Substitutions in a minibinder against a FeoA domain protein

The target was a FeoA domain protein from the Terrabacteria group.

Target sequence: MQTNCVPLCDLRIGQSGIVHDIHECGNWQRRMLDLGFIEGTPVKAILHSPSGDPVAYEVRGSVIALRKEQSSQILVECEPVEEVVPTRSYVSGASLWR

Starting binder sequence: QILPGESPATARLRRAQRDFALEVRGSRRSLDELARRSVAFFRARGWILEDPFSPEQIRSWYLANMEAGRRVLAAQ

Folding the sequences together gives this model.
């Protein structure tokens, strides 16, 4: 199995993931689905508290603060950090565009 | 006002953080009361804070948002 899924609460600030699954937790699971934690949906951690709990996440254009008890039950596939490409688009010399 | 690379949701968060920091500046209220007020403040602005948060989680949430709000104020 080559899928790298982690609990949502393991995302670092600024890191994104794609929702993979949610543990079945009755009414809580339905609530999270209604909020947009649906398989295939991007989620990003945007604010950690000093204790690391709770954390604010951006999902579908909304900000939702979740407790660790909730975010630990949402599995996400982490997006790898793309290789940083130095700015190569600097225009050198005279402007010669059309 | 949205900063470069900032989503609309993040911009709303930053503004709410600034506004809360201004509202409680100079307050003599206890940490616990300010923390409870922060929850009410953000909920009144449409934020979703999934209950129940413990007192420690509420205090931690308050401190994070206050620090962020103070940074916005200091940059202005």
């Amino acid at each position: 199995m080559q899928t790298n899924c982690v609990p949502l609460c393991d995302l670092r600030i600024g890191q994104s993931g794609i929702v993979h699954d949610i543990h079945e937790c009755g009414n809580w699971q339905r609530r999270m689905l209604d909020l947009g934690f649906i398989e295939g949906t991007p989620v990003k951690a945007i604010l950690h508290s000093p204790s690391g709990d709770p954390v604010a996440y951006e999902v579908r254009g909304s900000v939702i603060a979740l407790r660790k008890e909730q975010s630990s039950q949402i599995l996400v596939e982490c997006e790898p950090v793309e290789e940083v490409v130095p700015t190569r688009s600097y225009v050198s010399g005279a402007s010669l565009w059309r | 006002q949205i900063l470069p690379g900032e989503s609309p949701a993040t911009a709303r968060l930053r503004r709410a953080q600034r506004d809360f920091a201004l509202e409680v500046r100079g307050s003599r209220r206890s940490l616990d009361e300010l923390a409870r007020r922060s929850v009410a403040f953000f909920r009144a602005r449409g934020w979703i804070l999934e209950d129940p948060f413990s007192p420690e989680q509420i205090r931690s949430w308050y401190l994070a948002n206050m620090e962020a709000g103070r940074r916005v104020l200091a940059a202005q």

All structures and outcomes described here were predicted by a model, and none was measured in an experiment.

1. I48G left the score essentially unchanged. In the binder's loop, Ile48 had rested against target Leu35 and Ile64 and made a backbone hydrogen bond with target Ala65. Glycine only grazed target Val63 and Ile64, so the lost contacts were apparently dispensable here. The starting design remained the template, the best design so far and the basis of the next mutant.

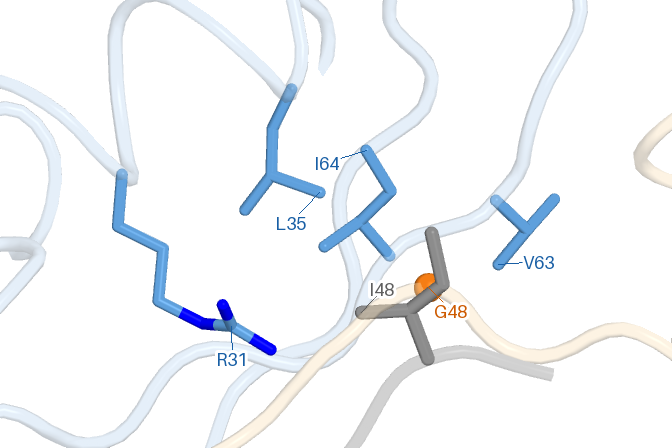
I48G, with the old side chain in gray, the new residue in orange, and target Arg31, Leu35, Val63 and Ile64 in blue. The close-ups each come from a single predicted structure, whose polar contacts are dashed; a bond that most other predictions lack is treated as absent in the text.

2. D51P was neither a better nor a poorer predicted binder. The backbone of binder loop residue Asp51 had formed a hydrogen bond to target Arg67, whereas proline merely brushed target Gln70. Binder Gln57 also lost its hydrogen bond to target Glu69. These losses carried no evident net cost, and the template was kept.

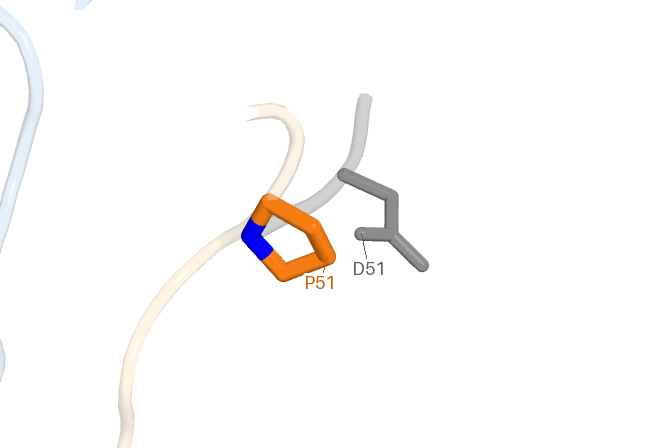
D51P, with no target residue near enough to be drawn.

3. T10E was predicted to improve binding. Thr10, in the binder's first helix, had made only glancing contact with target Ile46 and Glu58. Glutamate lay against Ile46 and formed a salt bridge with target Lys44, although it also approached the like charge of Glu58. The gain may have come from these contacts or simply from replacing threonine, whose branched side chain suits helices poorly. This mutant became the template.

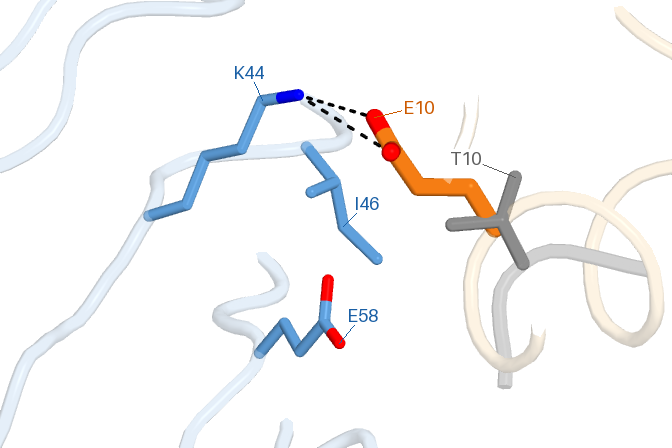
T10E beside target Lys44, Ile46 and Glu58.

4. F53L scored about level with the template. The ring of Phe53, in the binder's loop, had touched target Pro54, Ala65 and Arg67, and the smaller leucine reached only Arg67. Binder Trp61 also lost contact with target Ala56. A smaller hydrophobic side chain seemed adequate, but the substitution was not carried forward.

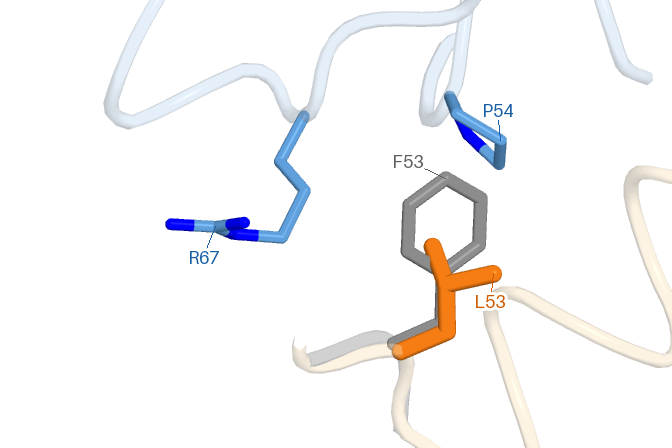
F53L with target Pro54 and Arg67, the old binder superimposed on the new pose.

5. D51G gave a better predicted binder. Glycine preserved the backbone hydrogen bond to target Arg67 while the surrounding contacts shifted: binder Leu49 settled against target Ala65, binder Phe53 left it, and binder Pro52 eased away from Arg67. Glycine can adopt backbone angles unfavorable to other residues, which may have relieved strain in the loop. Gly51 joined Glu10 in the template.

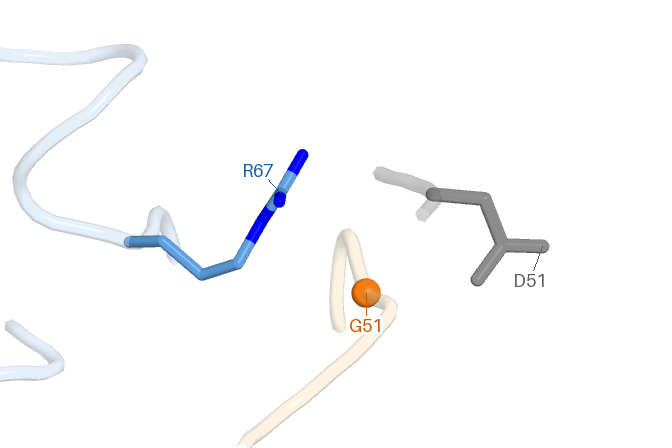
D51G next to target Arg67.

6. I48G+A64M was far inferior by the score. Gly48 kept the backbone bond with target Ala65 but gave up the contacts with target Leu35 and Ile64. In the binder's third helix, Ala64 had sat against target Leu47 and Ser49, and methionine added target His48. Elsewhere, binder Leu13 lost target Ile46, and binder Glu50 lost a backbone bond to target Arg67. Since I48G alone had been tolerated in an earlier template, crowding by methionine was the likelier cause, though a joint effect was possible. Neither substitution was kept.

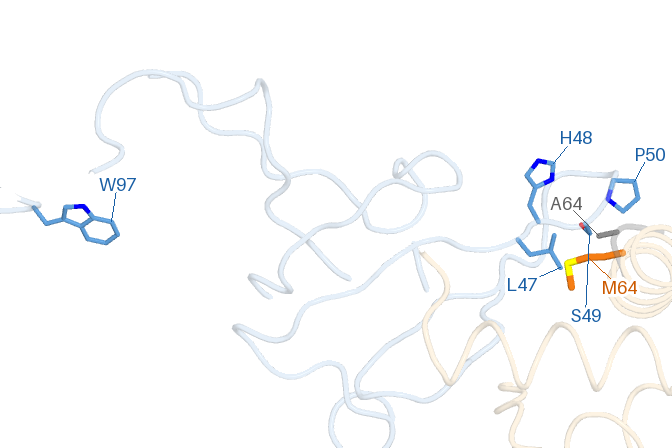
A64M among target Leu47, His48, Ser49, Pro50 and Trp97.

7. W47F+P52Y was predicted to improve binding greatly. Both positions lay in the binder's loop. Phe47 covered target Val63, as tryptophan had, and Tyr52 made a backbone hydrogen bond to target Arg67, while binder Gly51 lost its own. Binder Ile48 gained a backbone bond with Val63, and binder Glu50 and Phe53 regained target Leu35 and Ala65, respectively. The loop seemed to fit more closely along the target strand, although this mutant could not show which substitution was responsible. Both entered the template.

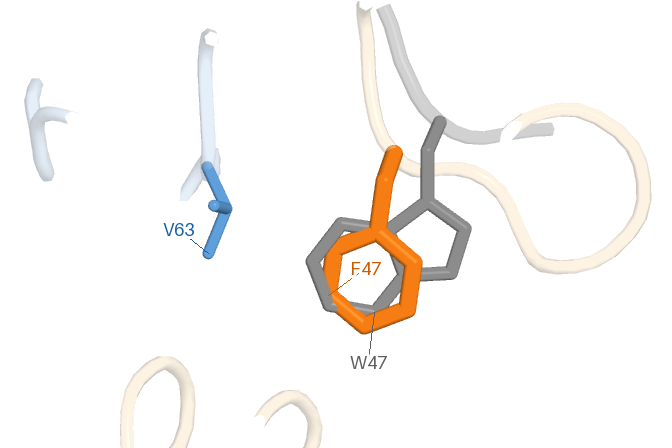
W47F against target Val63.

8. N65R made a poorer predicted binder. Asn65, in the binder's third helix, had scarcely reached target Leu47. Arginine leaned on that leucine, but the neighboring binder Ala64 lost its contact with it. The long side chain may have disturbed the close seating of the helix, and the template kept Asn65.

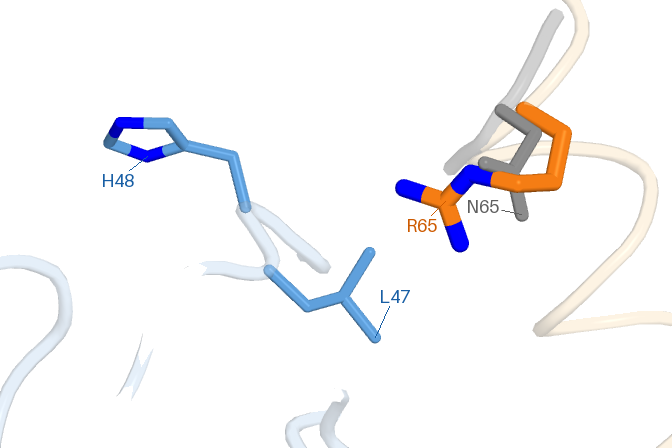
N65R near target Leu47 and His48.

9. Y52P+L73I made no appreciable difference to the score. The restored proline made the same backbone bond to target Arg67 as tyrosine, and binder Gly51 recovered its bond there too, while binder Phe53 lost target Ala65. Position 73, in the binder's third helix, had no lasting target contact with either side chain. The result suggested that W47F had supplied most of the gain in mutant 7, provided that L73I was masking nothing. The template stayed as it was.

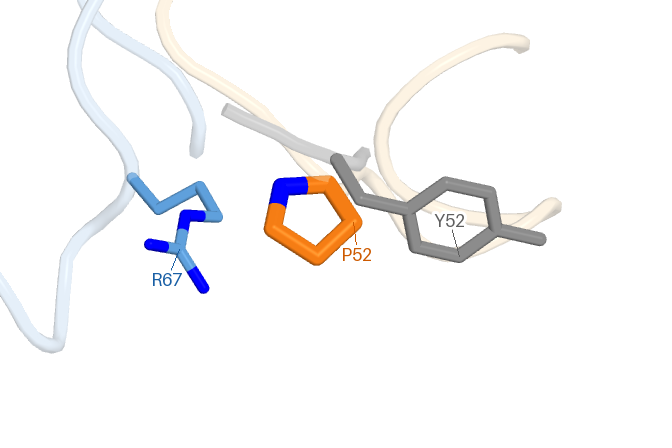
Y52P alongside target Arg67.

10. A9M+N65H was predicted to impair binding severely. Ala9, in the binder's first helix, had nestled against target Glu58, whereas methionine lay across target Gly61, Ser62 and Val63. Binder His65 made fuller contact with target Leu47 than asparagine had. Binder Arg12 lost its hydrogen bond to the Gly61 backbone, and binder Leu13 and Ile48 lost target Ile46 and Leu35, respectively. Added bulk may have displaced the first helix, but the blame could not be divided between the substitutions. Both were discarded.

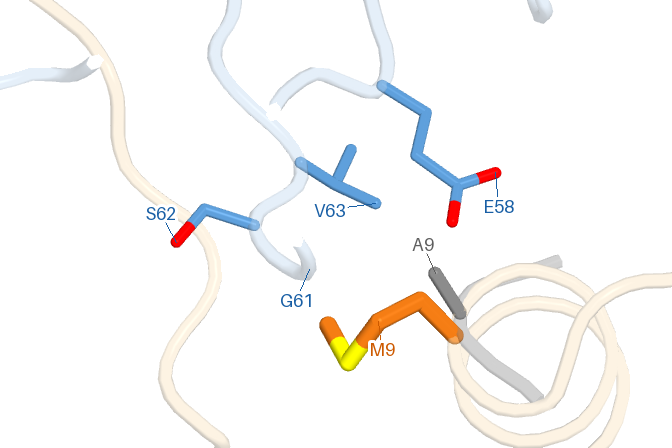
A9M with target Glu58, Gly61, Ser62 and Val63.

11. With I48V, predicted binding held steady. Valine, one carbon shorter than isoleucine, no longer reached target Leu35, but it kept the contact with target Ile64 and the backbone bonds with target Val63 and Ala65. As in mutant 1, side-chain size at this loop position seemed to matter little. The template retained Ile48.

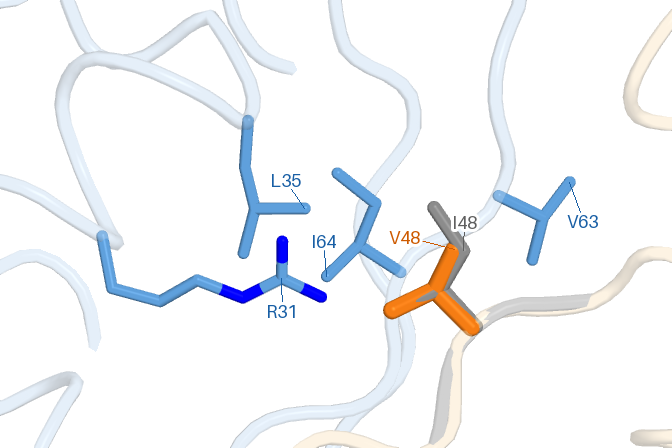
I48V amid target Arg31, Leu35, Val63 and Ile64.

12. F47L was inferior by the score. Leucine still met target Val63 from the binder's loop, while binder Ala9 gained contact with target Gly61 and binder Gln57 lost its hydrogen bond to target Glu69. The local contacts did not explain the decline. A flat phenyl ring may have fitted this spot better than branched leucine or the larger tryptophan, and Phe47 stayed.

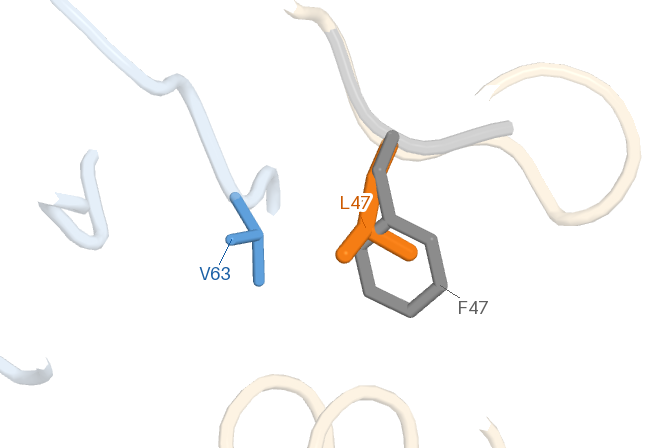
F47L beside target Val63.

13. A64G had no clear effect on predicted binding. Removing the methyl group from the binder's third helix exchanged packing against target Leu47 and Ser49 for faint contacts along target Leu47 to Pro50. Taken with mutant 6, this suggested that the position tolerated a loss of volume more readily than a gain. Alanine remained in the template.

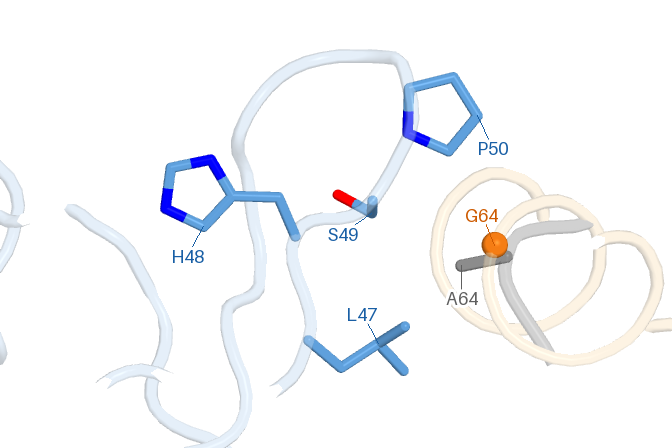
A64G facing target Leu47, His48, Ser49 and Pro50.

14. N65I was predicted to impair binding. Isoleucine turned asparagine's marginal contact with target Leu47 into real packing, and binder Leu13 also reached that leucine. The added hydrophobic contact did not account for the outcome. Every replacement at binder position 65 had engaged Leu47 more fully, and each had appeared in an inferior mutant, so a compact polar residue seemed preferable. The substitution was dropped.

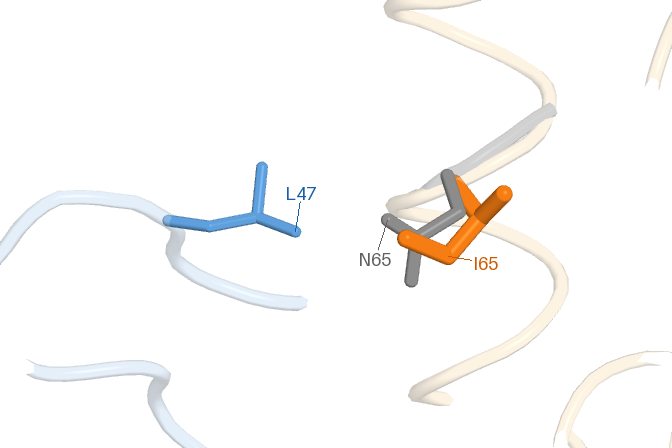
N65I next to target Leu47.

15. L49Y+E50A produced a much poorer predicted binder. At binder loop position 49, tyrosine only skimmed target Ala65, as leucine had. Binder Glu50 had lain against target Arg31, Met32, Leu35 and Leu66 and formed a salt bridge with Arg31. Alanine lost all of this, kept the backbone bond with Ala65, and traded a backbone bond to target Arg67 for one to target Gln70. Losing the glutamate was the plausible cause, although neither substitution was tested alone. The template was unchanged.

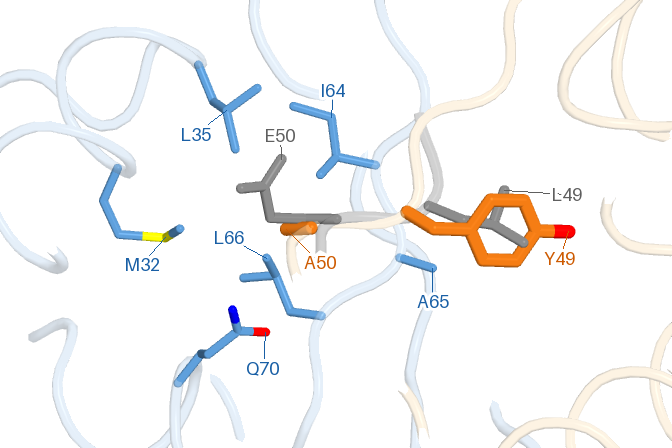
L49Y+E50A with target Met32, Leu35, Ile64, Ala65, Leu66 and Gln70, the old binder superimposed on the new pose.

16. By the score, G51N was inferior to the template. Binder Gly51 had lightly touched target Arg67, and asparagine found no stable partner on the target. The adjacent binder Glu50 shifted from target Met32 and Leu35 toward target Gln70, and binder Trp61 lost target Leu47. A side chain here probably altered the shape of the loop, so the cost appeared indirect. Glycine was retained.

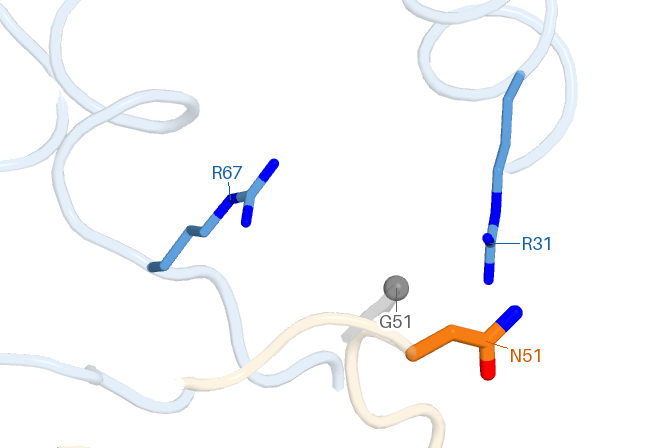
G51N near target Arg31 and Arg67.

17. Q17L yielded a poorer predicted binder. In the binder's first helix, both glutamine and leucine lay just within reach of target Leu47. That residue gained contact with binder Leu13 and lost contact with binder Ala64. The helices may have shifted around it, but the contacts offered no firm explanation. The template kept Gln17.

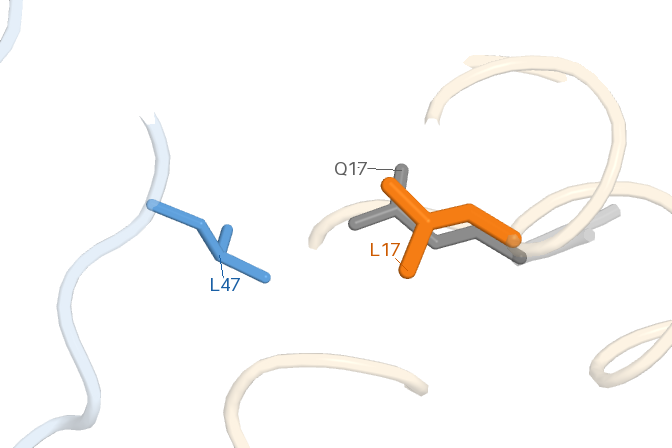
Q17L with target Leu47.

18. G51W was predicted to impair binding. Despite its large surface, tryptophan made no persistent target contact, losing even glycine's slight touch on target Arg67. Binder Trp61 again parted from target Leu47. Glycine had now outscored aspartate, asparagine and tryptophan, while proline had only matched aspartate, consistent with a loop that favored glycine's backbone freedom. This mutant was set aside.

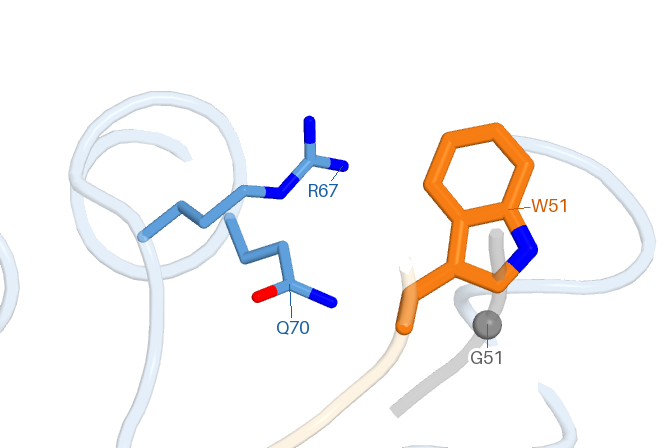
G51W beside target Arg67 and Gln70.

19. E10A was on a par with the template by the score. Alanine gave up the salt bridge with target Lys44 and the packing against target Ile46, but it also removed a negative charge near target Glu58, which it just grazed. These effects may have cancelled. Alternatively, since alanine and glutamate both favor helices, the gain in mutant 3 may have come from removing threonine from the first helix. Glu10 was kept.

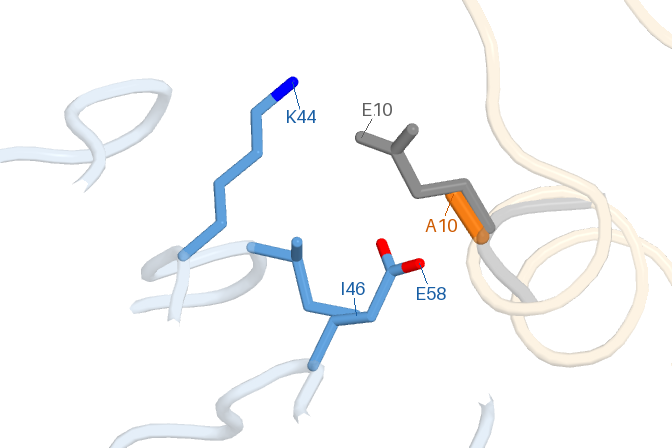
E10A with target Lys44, Ile46 and Glu58.

The best design overall was mutant 7, which carried T10E+W47F+D51G+P52Y relative to the start. It was far superior to the starting design by the score, and its interface was predicted with confidence.

Final binder sequence: QILPGESPAEARLRRAQRDFALEVRGSRRSLDELARRSVAFFRARGFILEGYFSPEQIRSWYLANMEAGRRVLAAQ

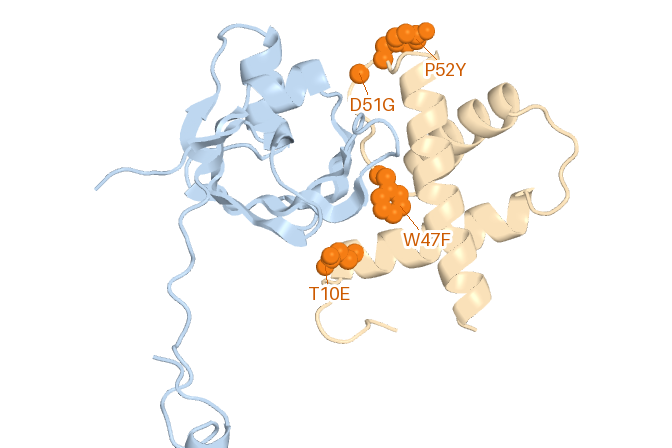
The final complex, with the target in pale blue, the binder in pale orange, and the side chains that differ from the start as orange spheres.

The predictions favored a binder whose loop ran along the target strand, with backbone hydrogen bonds from binder positions 48, 50 and 52 to target Val63, Ala65 and Arg67. Within that loop, they favored phenylalanine at 47 over target Val63, glycine at 51, and probably glutamate at 50, which paired with target Arg31 while its carbon chain met a hydrophobic patch. Binder positions 48, 52 and 53 accepted the alternatives tried, apart from glycine at 48 when combined with methionine at 64.

Two binder helices completed the modelled interface. In the first, Ser7 and Arg12 formed hydrogen bonds to target Glu58 and Gly61, and Leu13 covered target Ile46. In the third, Gln57 bonded to target Asp53 and Glu69, Ser60 bonded to target Ser51, Trp61 spanned target Leu47, Pro54 and Ala65, and Leu63 met target Pro50. None of these was varied, so their roles rested on the structure alone. Among the helix positions that were varied, the predictions favored glutamate or alanine at 10, glutamine at 17, asparagine at 65, and probably small residues at 9 and 64. They disfavored a side chain at 51, leucine at 47 or 17, and larger or more hydrophobic residues at 65. On the evidence of paired substitutions, they also disfavored methionine at 9 or 64 and the loss of Glu50.